The target is a nucleotidyltransferase domain-containing protein from Clostridia.

Target sequence: MALPYTLDQLQARLIPVFSRNRVRRATLFGSYSQGKATAQSDVDLLVDSGLHGLQFFGLLEDVCSSLECKVDLTDVKDVIPNSKIDQEIQRTGVLIYEQ

Starting nanobody, numbered sequentially rather than by an antibody scheme: EVQLVESGGGLVQPGGSLRLSCAASDYTFSLLTLGWYRQAPGKGREFVAAISRPGLILYADSVKGRFTISRDNSKNTVYLQMNSLRAEDTAVYYCAATRSVRLGWTYWGQGTQVTVSS

Structure prediction before any mutation:
Amino acid sequence: MALPYTLDQLQARLIPVFSRNRVRRATLFGSYSQGKATAQSDVDLLVDSGLHGLQFFGLLEDVCSSLECKVDLTDVKDVIPNSKIDQEIQRTGVLIYEQ
Amino acid sequence: EVQLVESGGGLVQPGGSLRLSCAASDYTFSLLTLGWYRQAPGKGREFVAAISRPGLILYADSVKGRFTISRDNSKNTVYLQMNSLRAEDTAVYYCAATRSVRLGWTYWGQGTQVTVSS
């Protein structure tokens, strides 16, 4: 599969992962959400997972196994208000999955 | 069935170093996520570190900066380099393996004793 992924390709790969891990919501942001991704771009994802520690690591493991590129996965509990990442999510975020 | 055998434990002074090894019996080692747990007397098993199939790494907060997990798929071995050891690191260290952390740890070693004492 050629990189970068299209949105449809991302959703096809990620929705089953989010579903089986009972993720509540997932938002794509950054270069992929803006149509500016390259073959070297990370997939930037915000999730509301309800998972912590090793269980969140396991979600990250599953997401990374479903994609053939680098993933940056952040949970809503770890976003600091008005941080650089919060501002980018507000500016570029696109909801791609909701239970 | 995957068999896991730990080695490299021993007695060391505070501030010292040890390297633990865990050899796996199964050529499917590269498909596994590997982890280290430890258990001090009278306590439950505590997570130490994990390394996934694609190489993602997680450390417990208490060992970050001091311990390093690594794997060598050609030798079916996972390692734990332990530096700057403290008395509270004293425990039996267990190797663990699974195909997916979300499914739980499937295989466990018998453990190796690490003792940090003056």

All structures and effects on binding described here are computed predictions, not laboratory measurements.

The first trial assesses Leu56→Met/Arg102→Glu, and the binder is predicted to fall far short of the starting design, which remains the parent sequence. In the parent, Leu56 of CDR2 rests against the target's Phe57, Leu60, Glu61 and Cys64, while Arg102 of CDR3 hydrogen-bonds to target Asn21 and Gln55. The variant cannot be placed reliably, but reversing the charge at 102 plausibly disrupts those bonds.

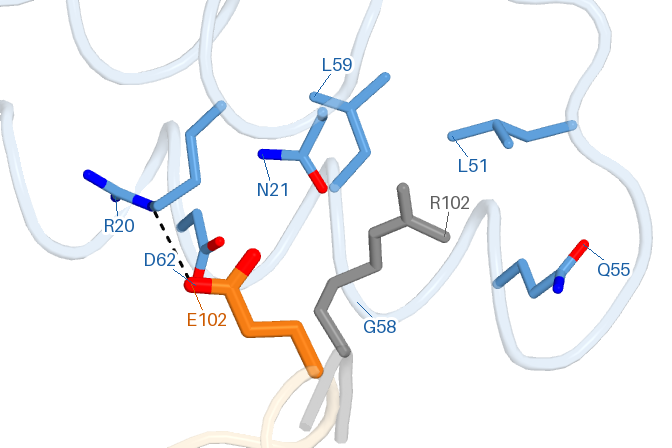
Arg102→Glu near target Asn21, Gln55 and Asp62, with the old side chain gray, the new one orange and target residues blue. Here and below, any dashes link polar atoms that lie close in one sampled model; the discussion ignores those that don't recur across predictions.

Predicted binding with Leu56→Phe/Ile57→Val worsens. The new ring keeps target Leu60 and Cys64 but loses Phe57 and Glu61, so it may fit less well than leucine. Binder position 57 only grazes the target either way.

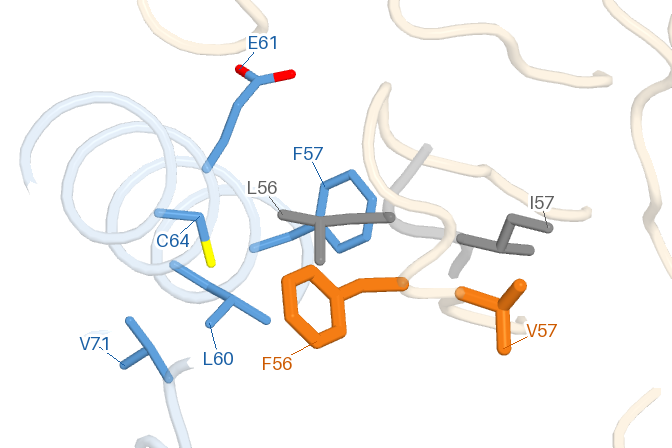
Leu56→Phe/Ile57→Val beside target Phe57, Leu60, Glu61 and Cys64.

For Arg53→Tyr/Arg102→Phe, modelled binding to the target is much lower. Arg53 of CDR2 hardly reaches target Ser65, whereas Arg102 makes hydrogen bonds that a phenyl ring cannot. That makes 102 the likelier cause, though there is no dependable model of the complex to check.

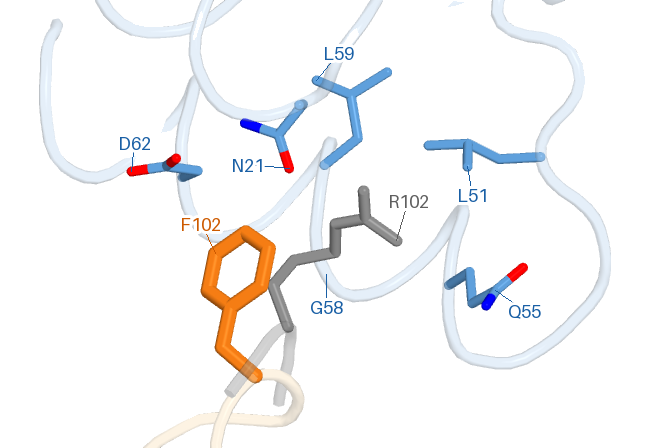
Arg102→Phe near target Asn21, Gln55 and Asp62.

With Ser52→Tyr/Ile57→Tyr, the binder is expected to underperform the parent sequence badly. The small Ser52 of CDR2 lies against target Phe57 and Glu61, where a tyrosine may have no room. The variant's position on the target is uncertain, so crowding is only an inference.

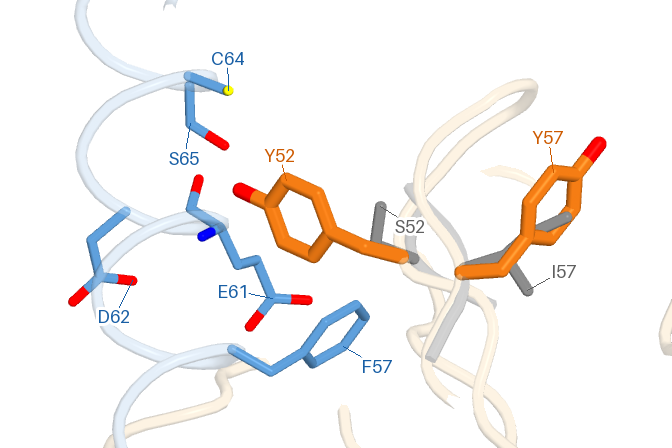
Ser52→Tyr/Ile57→Tyr laid onto the parent's pose, near target Phe57 and Glu61.

Computed binding with Leu56→Gln/Ile57→Val worsens. Glutamine keeps target Leu60 and hydrogen-bonds to the backbone of Leu73, but gives up Phe57, Glu61 and Cys64. The binder's Val101 also loses target Leu54 and Gly58. The new bond, and a salt bridge from Arg102 to target Asp62, apparently do not repay the lost packing.

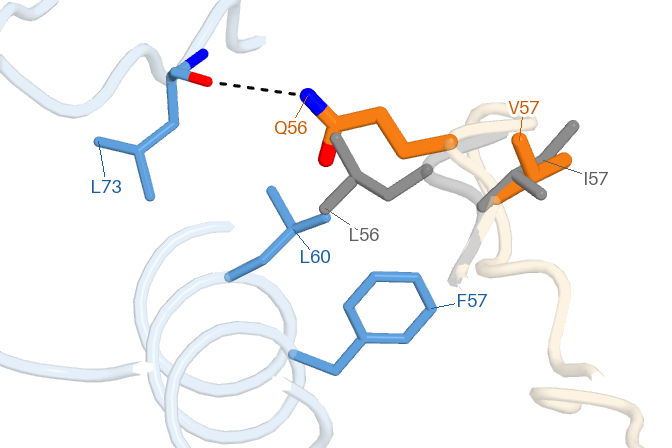
Leu56→Gln/Ile57→Val near target Phe57, Leu60 and Leu73, with the old binder laid onto the new pose.

For Leu58→Asp/Ser100→Ala, predicted binding is far lower, and no convincing complex forms. Leu58 of CDR2 covers the target's Leu54 and Phe57, while Ser100 of CDR3 only brushes Glu61 and Asp62. Burying a carboxylate against that hydrophobic helix face is probably costly.

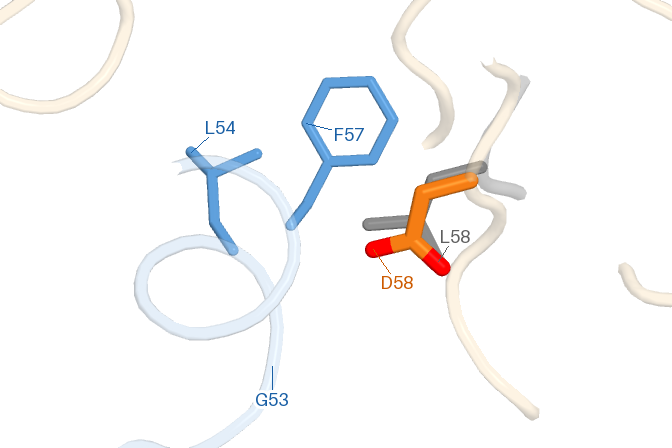
Leu58→Asp beside target Gly53, Leu54 and Phe57.

The next trial assesses Pro54→Trp/Leu58→Phe, and the binder is predicted to outperform the parent sequence. Pro54 of CDR2 has no steady contact, but tryptophan reaches target Cys64 and Ser65, extending the interface along the helix. Phe58 keeps target Leu54 and Phe57 and adds Gly53. Either could contribute, and both pass into the new parent sequence.

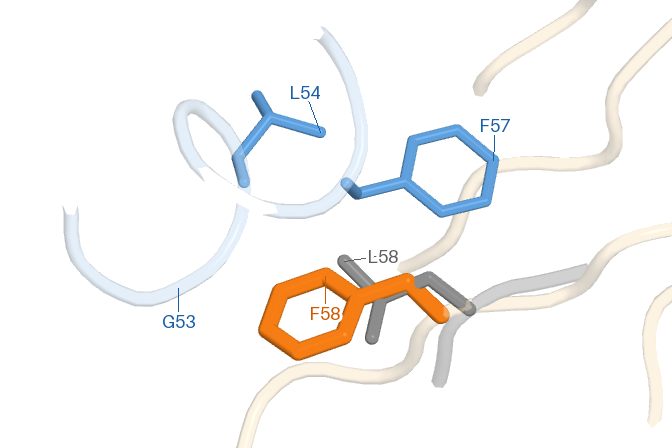
Leu58→Phe beside target Gly53, Leu54 and Phe57.

Modelled binding with Ile51→Ala/Arg102→Lys worsens sharply. Lysine hydrogen-bonds to target Asn21 and forms a salt bridge with Asp62, but loses Gln55, Leu51 and Gly58 and approaches the positive Arg20. The binder's Ile51 scarcely meets the target, yet shrinking it may remove support for CDR2. The trial cannot separate these effects.

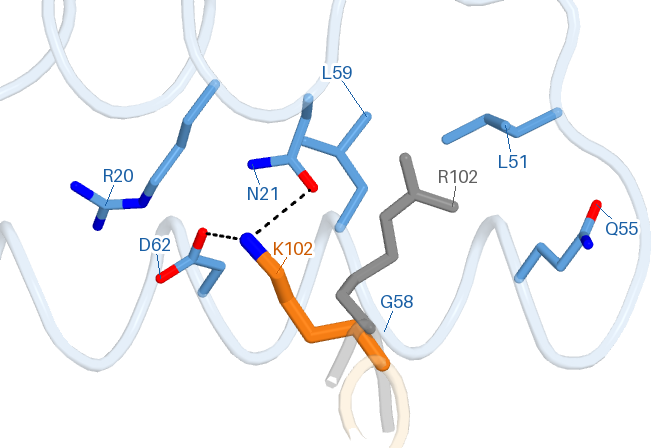
Arg102→Lys among target Arg20, Asn21, Gln55 and Asp62.

For Arg102→Pro/Trp105→Tyr, expected binding is much lower, with no trustworthy placement. Proline cannot supply arginine's hydrogen bonds and may distort CDR3. Trp105, in the same loop, only skims target Leu54 in this parent, so it has less direct contact to lose.

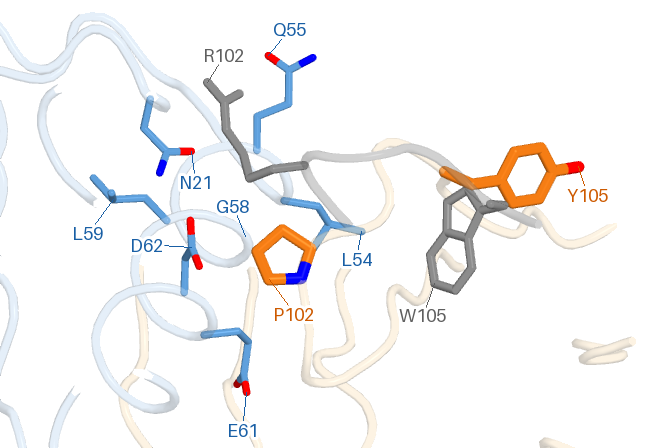
Arg102→Pro/Trp105→Tyr near target Asn21, Leu54, Gln55 and Asp62.

Carrying Ile51→Trp/Trp54→Tyr, the binder is predicted to trail the parent sequence by a wide margin. Tyr54 keeps target Cys64 and Ser65, adds Glu61 and hydrogen-bonds to Ser65, so its contacts do not explain the drop. Trp51 makes no steady target contact but may disturb the binder itself, and Arg102 loses its bond to target Gln55.

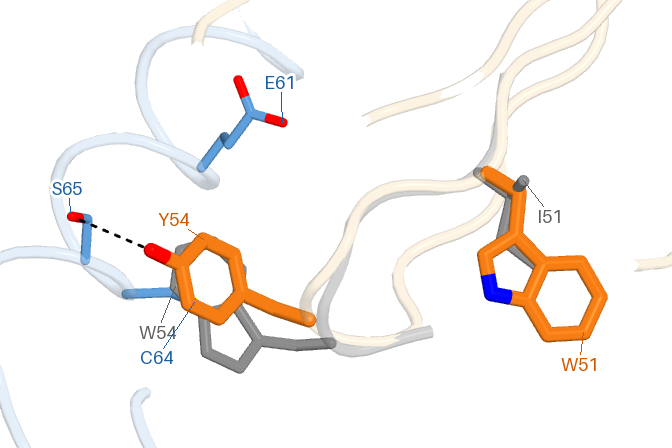
Ile51→Trp/Trp54→Tyr with target Glu61, Cys64 and Ser65.

Computed binding with Thr33→Asp/Ser100→Thr worsens greatly. In the parent, Thr33 of CDR1 hydrogen-bonds to target Glu61, and Ser100 to Asp62. No reliable complex emerges, but an aspartate would likely be repelled by this acidic stretch.

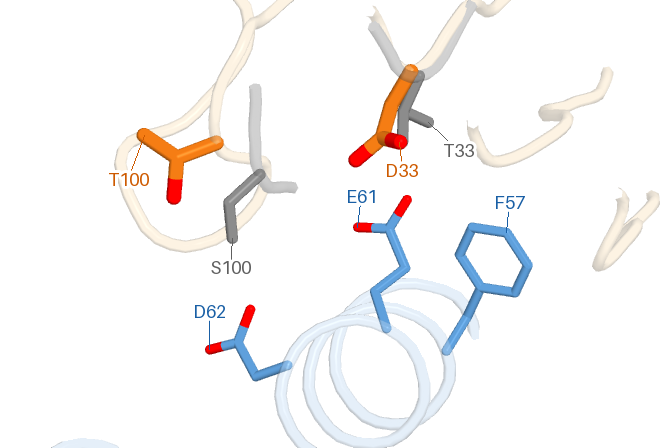
Thr33→Asp/Ser100→Thr laid onto the parent's pose, near target Glu61 and Asp62.

For Phe58→Tyr/Arg102→Glu, predicted binding is far lower. Tyr58 touches the same residues as phenylalanine. Glu102 gains a salt bridge to target Arg20, but loses the bonds to Asn21 and Gln55 and sits near the like-charged Asp62. A salt bridge alone seems unable to make an acid suit this site.

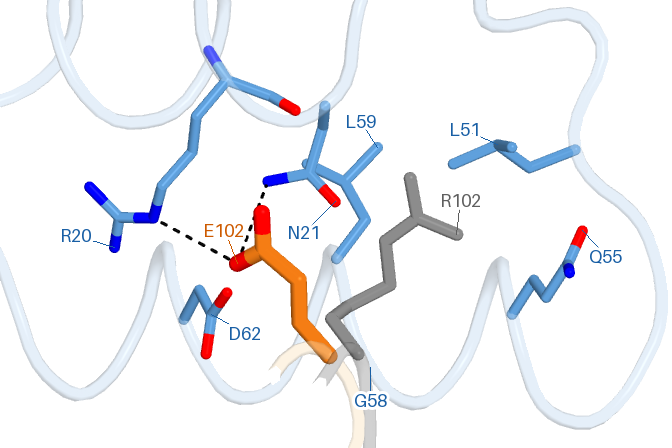
Arg102→Glu among target Arg20, Asn21, Gln55 and Asp62.

Assessed alone, Leu56→Asn gives a binder predicted to outperform the parent sequence. Leucine here touches target Phe57 and Leu60. Asparagine keeps Leu60, adds Lys70 and hydrogen-bonds to the backbone of Val71, while the binder's Trp54 also gains Lys70. This amide is shorter than the earlier glutamine and may be better placed to grip the loop after the target helix. Asn56 joins the parent sequence.

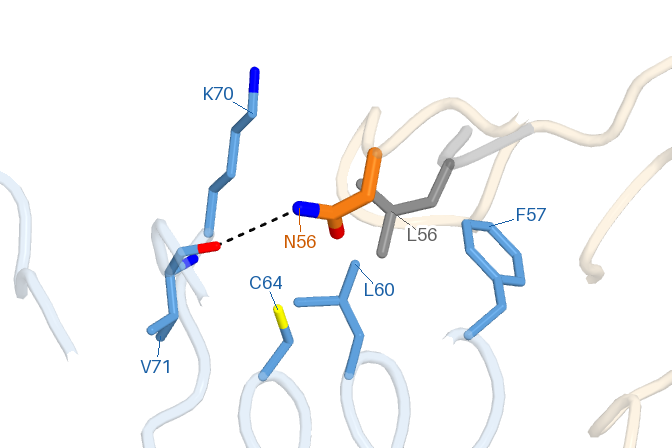
Leu56→Asn near target Phe57, Leu60, Lys70 and Val71.

Modelled binding with Trp54→Arg worsens. Tryptophan now spans target Cys64, Ser65, Glu68, Cys69 and Lys70, of which arginine retains only Cys64. The binder's Asn56 also loses its bond to Val71. This single replacement suggests that the broad ring both covers the end of the helix and steadies its neighbour.

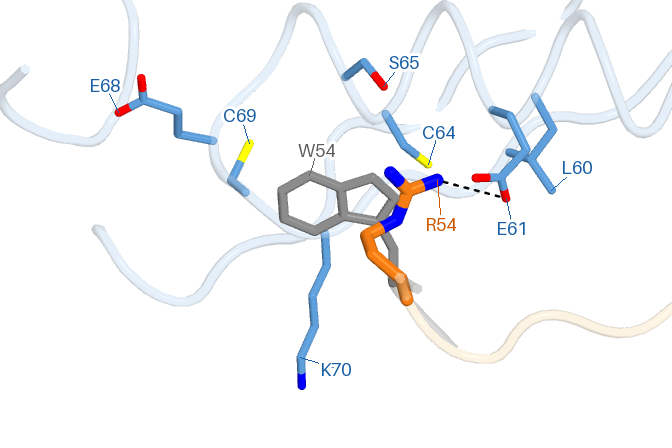
Trp54→Arg near target Cys64, Ser65, Glu68, Cys69 and Lys70.

For Phe58→Leu/Arg102→Lys, expected binding is higher. The restored leucine covers target Gly53, Leu54 and Phe57 just as phenylalanine does. Arg102 in this parent touches target Gly58 and forms a salt bridge with Asp62, and lysine keeps both while adding a hydrogen bond to Asn21. Both replacements enter the parent sequence, with neither isolated as the cause. Lysine's earlier poor showing may therefore reflect Ile51→Ala or the different parent.

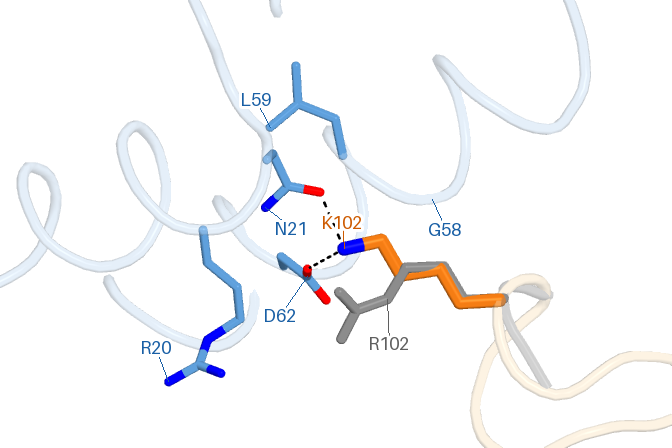
Arg102→Lys near target Arg20, Asn21, Gly58 and Asp62.

With Trp54→Tyr/Lys102→Tyr, the binder is predicted to underperform the parent sequence severely. Tyr54 keeps target Cys64 and Cys69 and adds Glu68, but loses Ser65 and Lys70. Tyr102 hydrogen-bonds to target Asn21 and the backbone of Gly58 and Leu59, yet cannot form the Asp62 salt bridge. Lost ring coverage and lost charge may both matter.

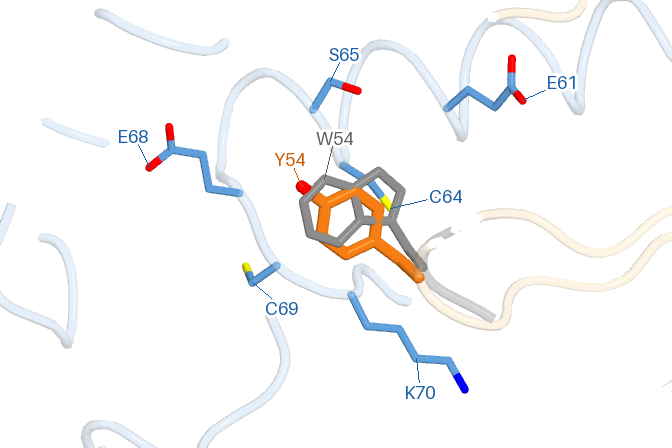
Trp54→Tyr near target Cys64, Ser65, Glu68, Cys69 and Lys70.

The best design carries Pro54→Trp/Leu56→Asn/Arg102→Lys and is predicted to bind far better than the start, with a confidently modelled interface.

Final sequence: EVQLVESGGGLVQPGGSLRLSCAASDYTFSLLTLGWYRQAPGKGREFVAAISRWGNILYADSVKGRFTISRDNSKNTVYLQMNSLRAEDTAVYYCAATRSVKLGWTYWGQGTQVTVSS

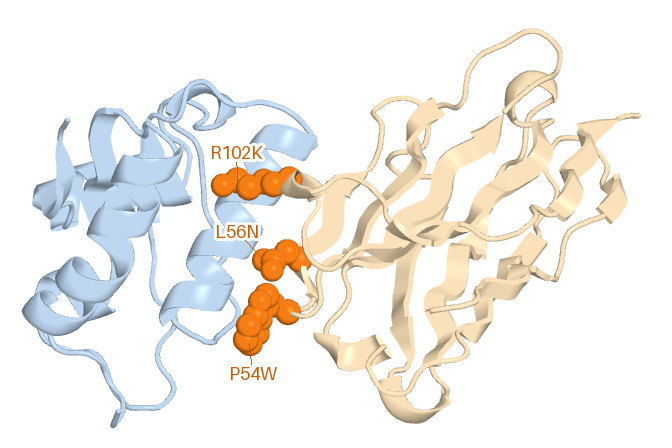
The whole final complex, with the target pale blue, the binder pale orange and side chains that differ from the start as orange spheres.

The predictions favor a binder that covers the target's Leu54 and Phe57 with hydrophobic side chains, here framework Phe47 together with Ala50, Leu58 and Val101, and keeps a small residue at 52. Target Glu61 takes hydrogen bonds from the binder's neutral Thr33 and Ser100 and the Val101 backbone. At the end of the helix, the models prefer tryptophan at binder position 54, spread over target Cys64 to Lys70, and asparagine at 56, bonded to the target's Val71 backbone. Position 102 does best with a positive hydrogen-bond donor between target Asn21 and Asp62.

The clearest replacement to avoid is arginine at binder position 54. On the weaker evidence of paired replacements, the predictions also disfavor acids at 33, 58 or 102, aromatic rings or proline at 102, tyrosine at 52 or 54, and large changes in the size of Ile51.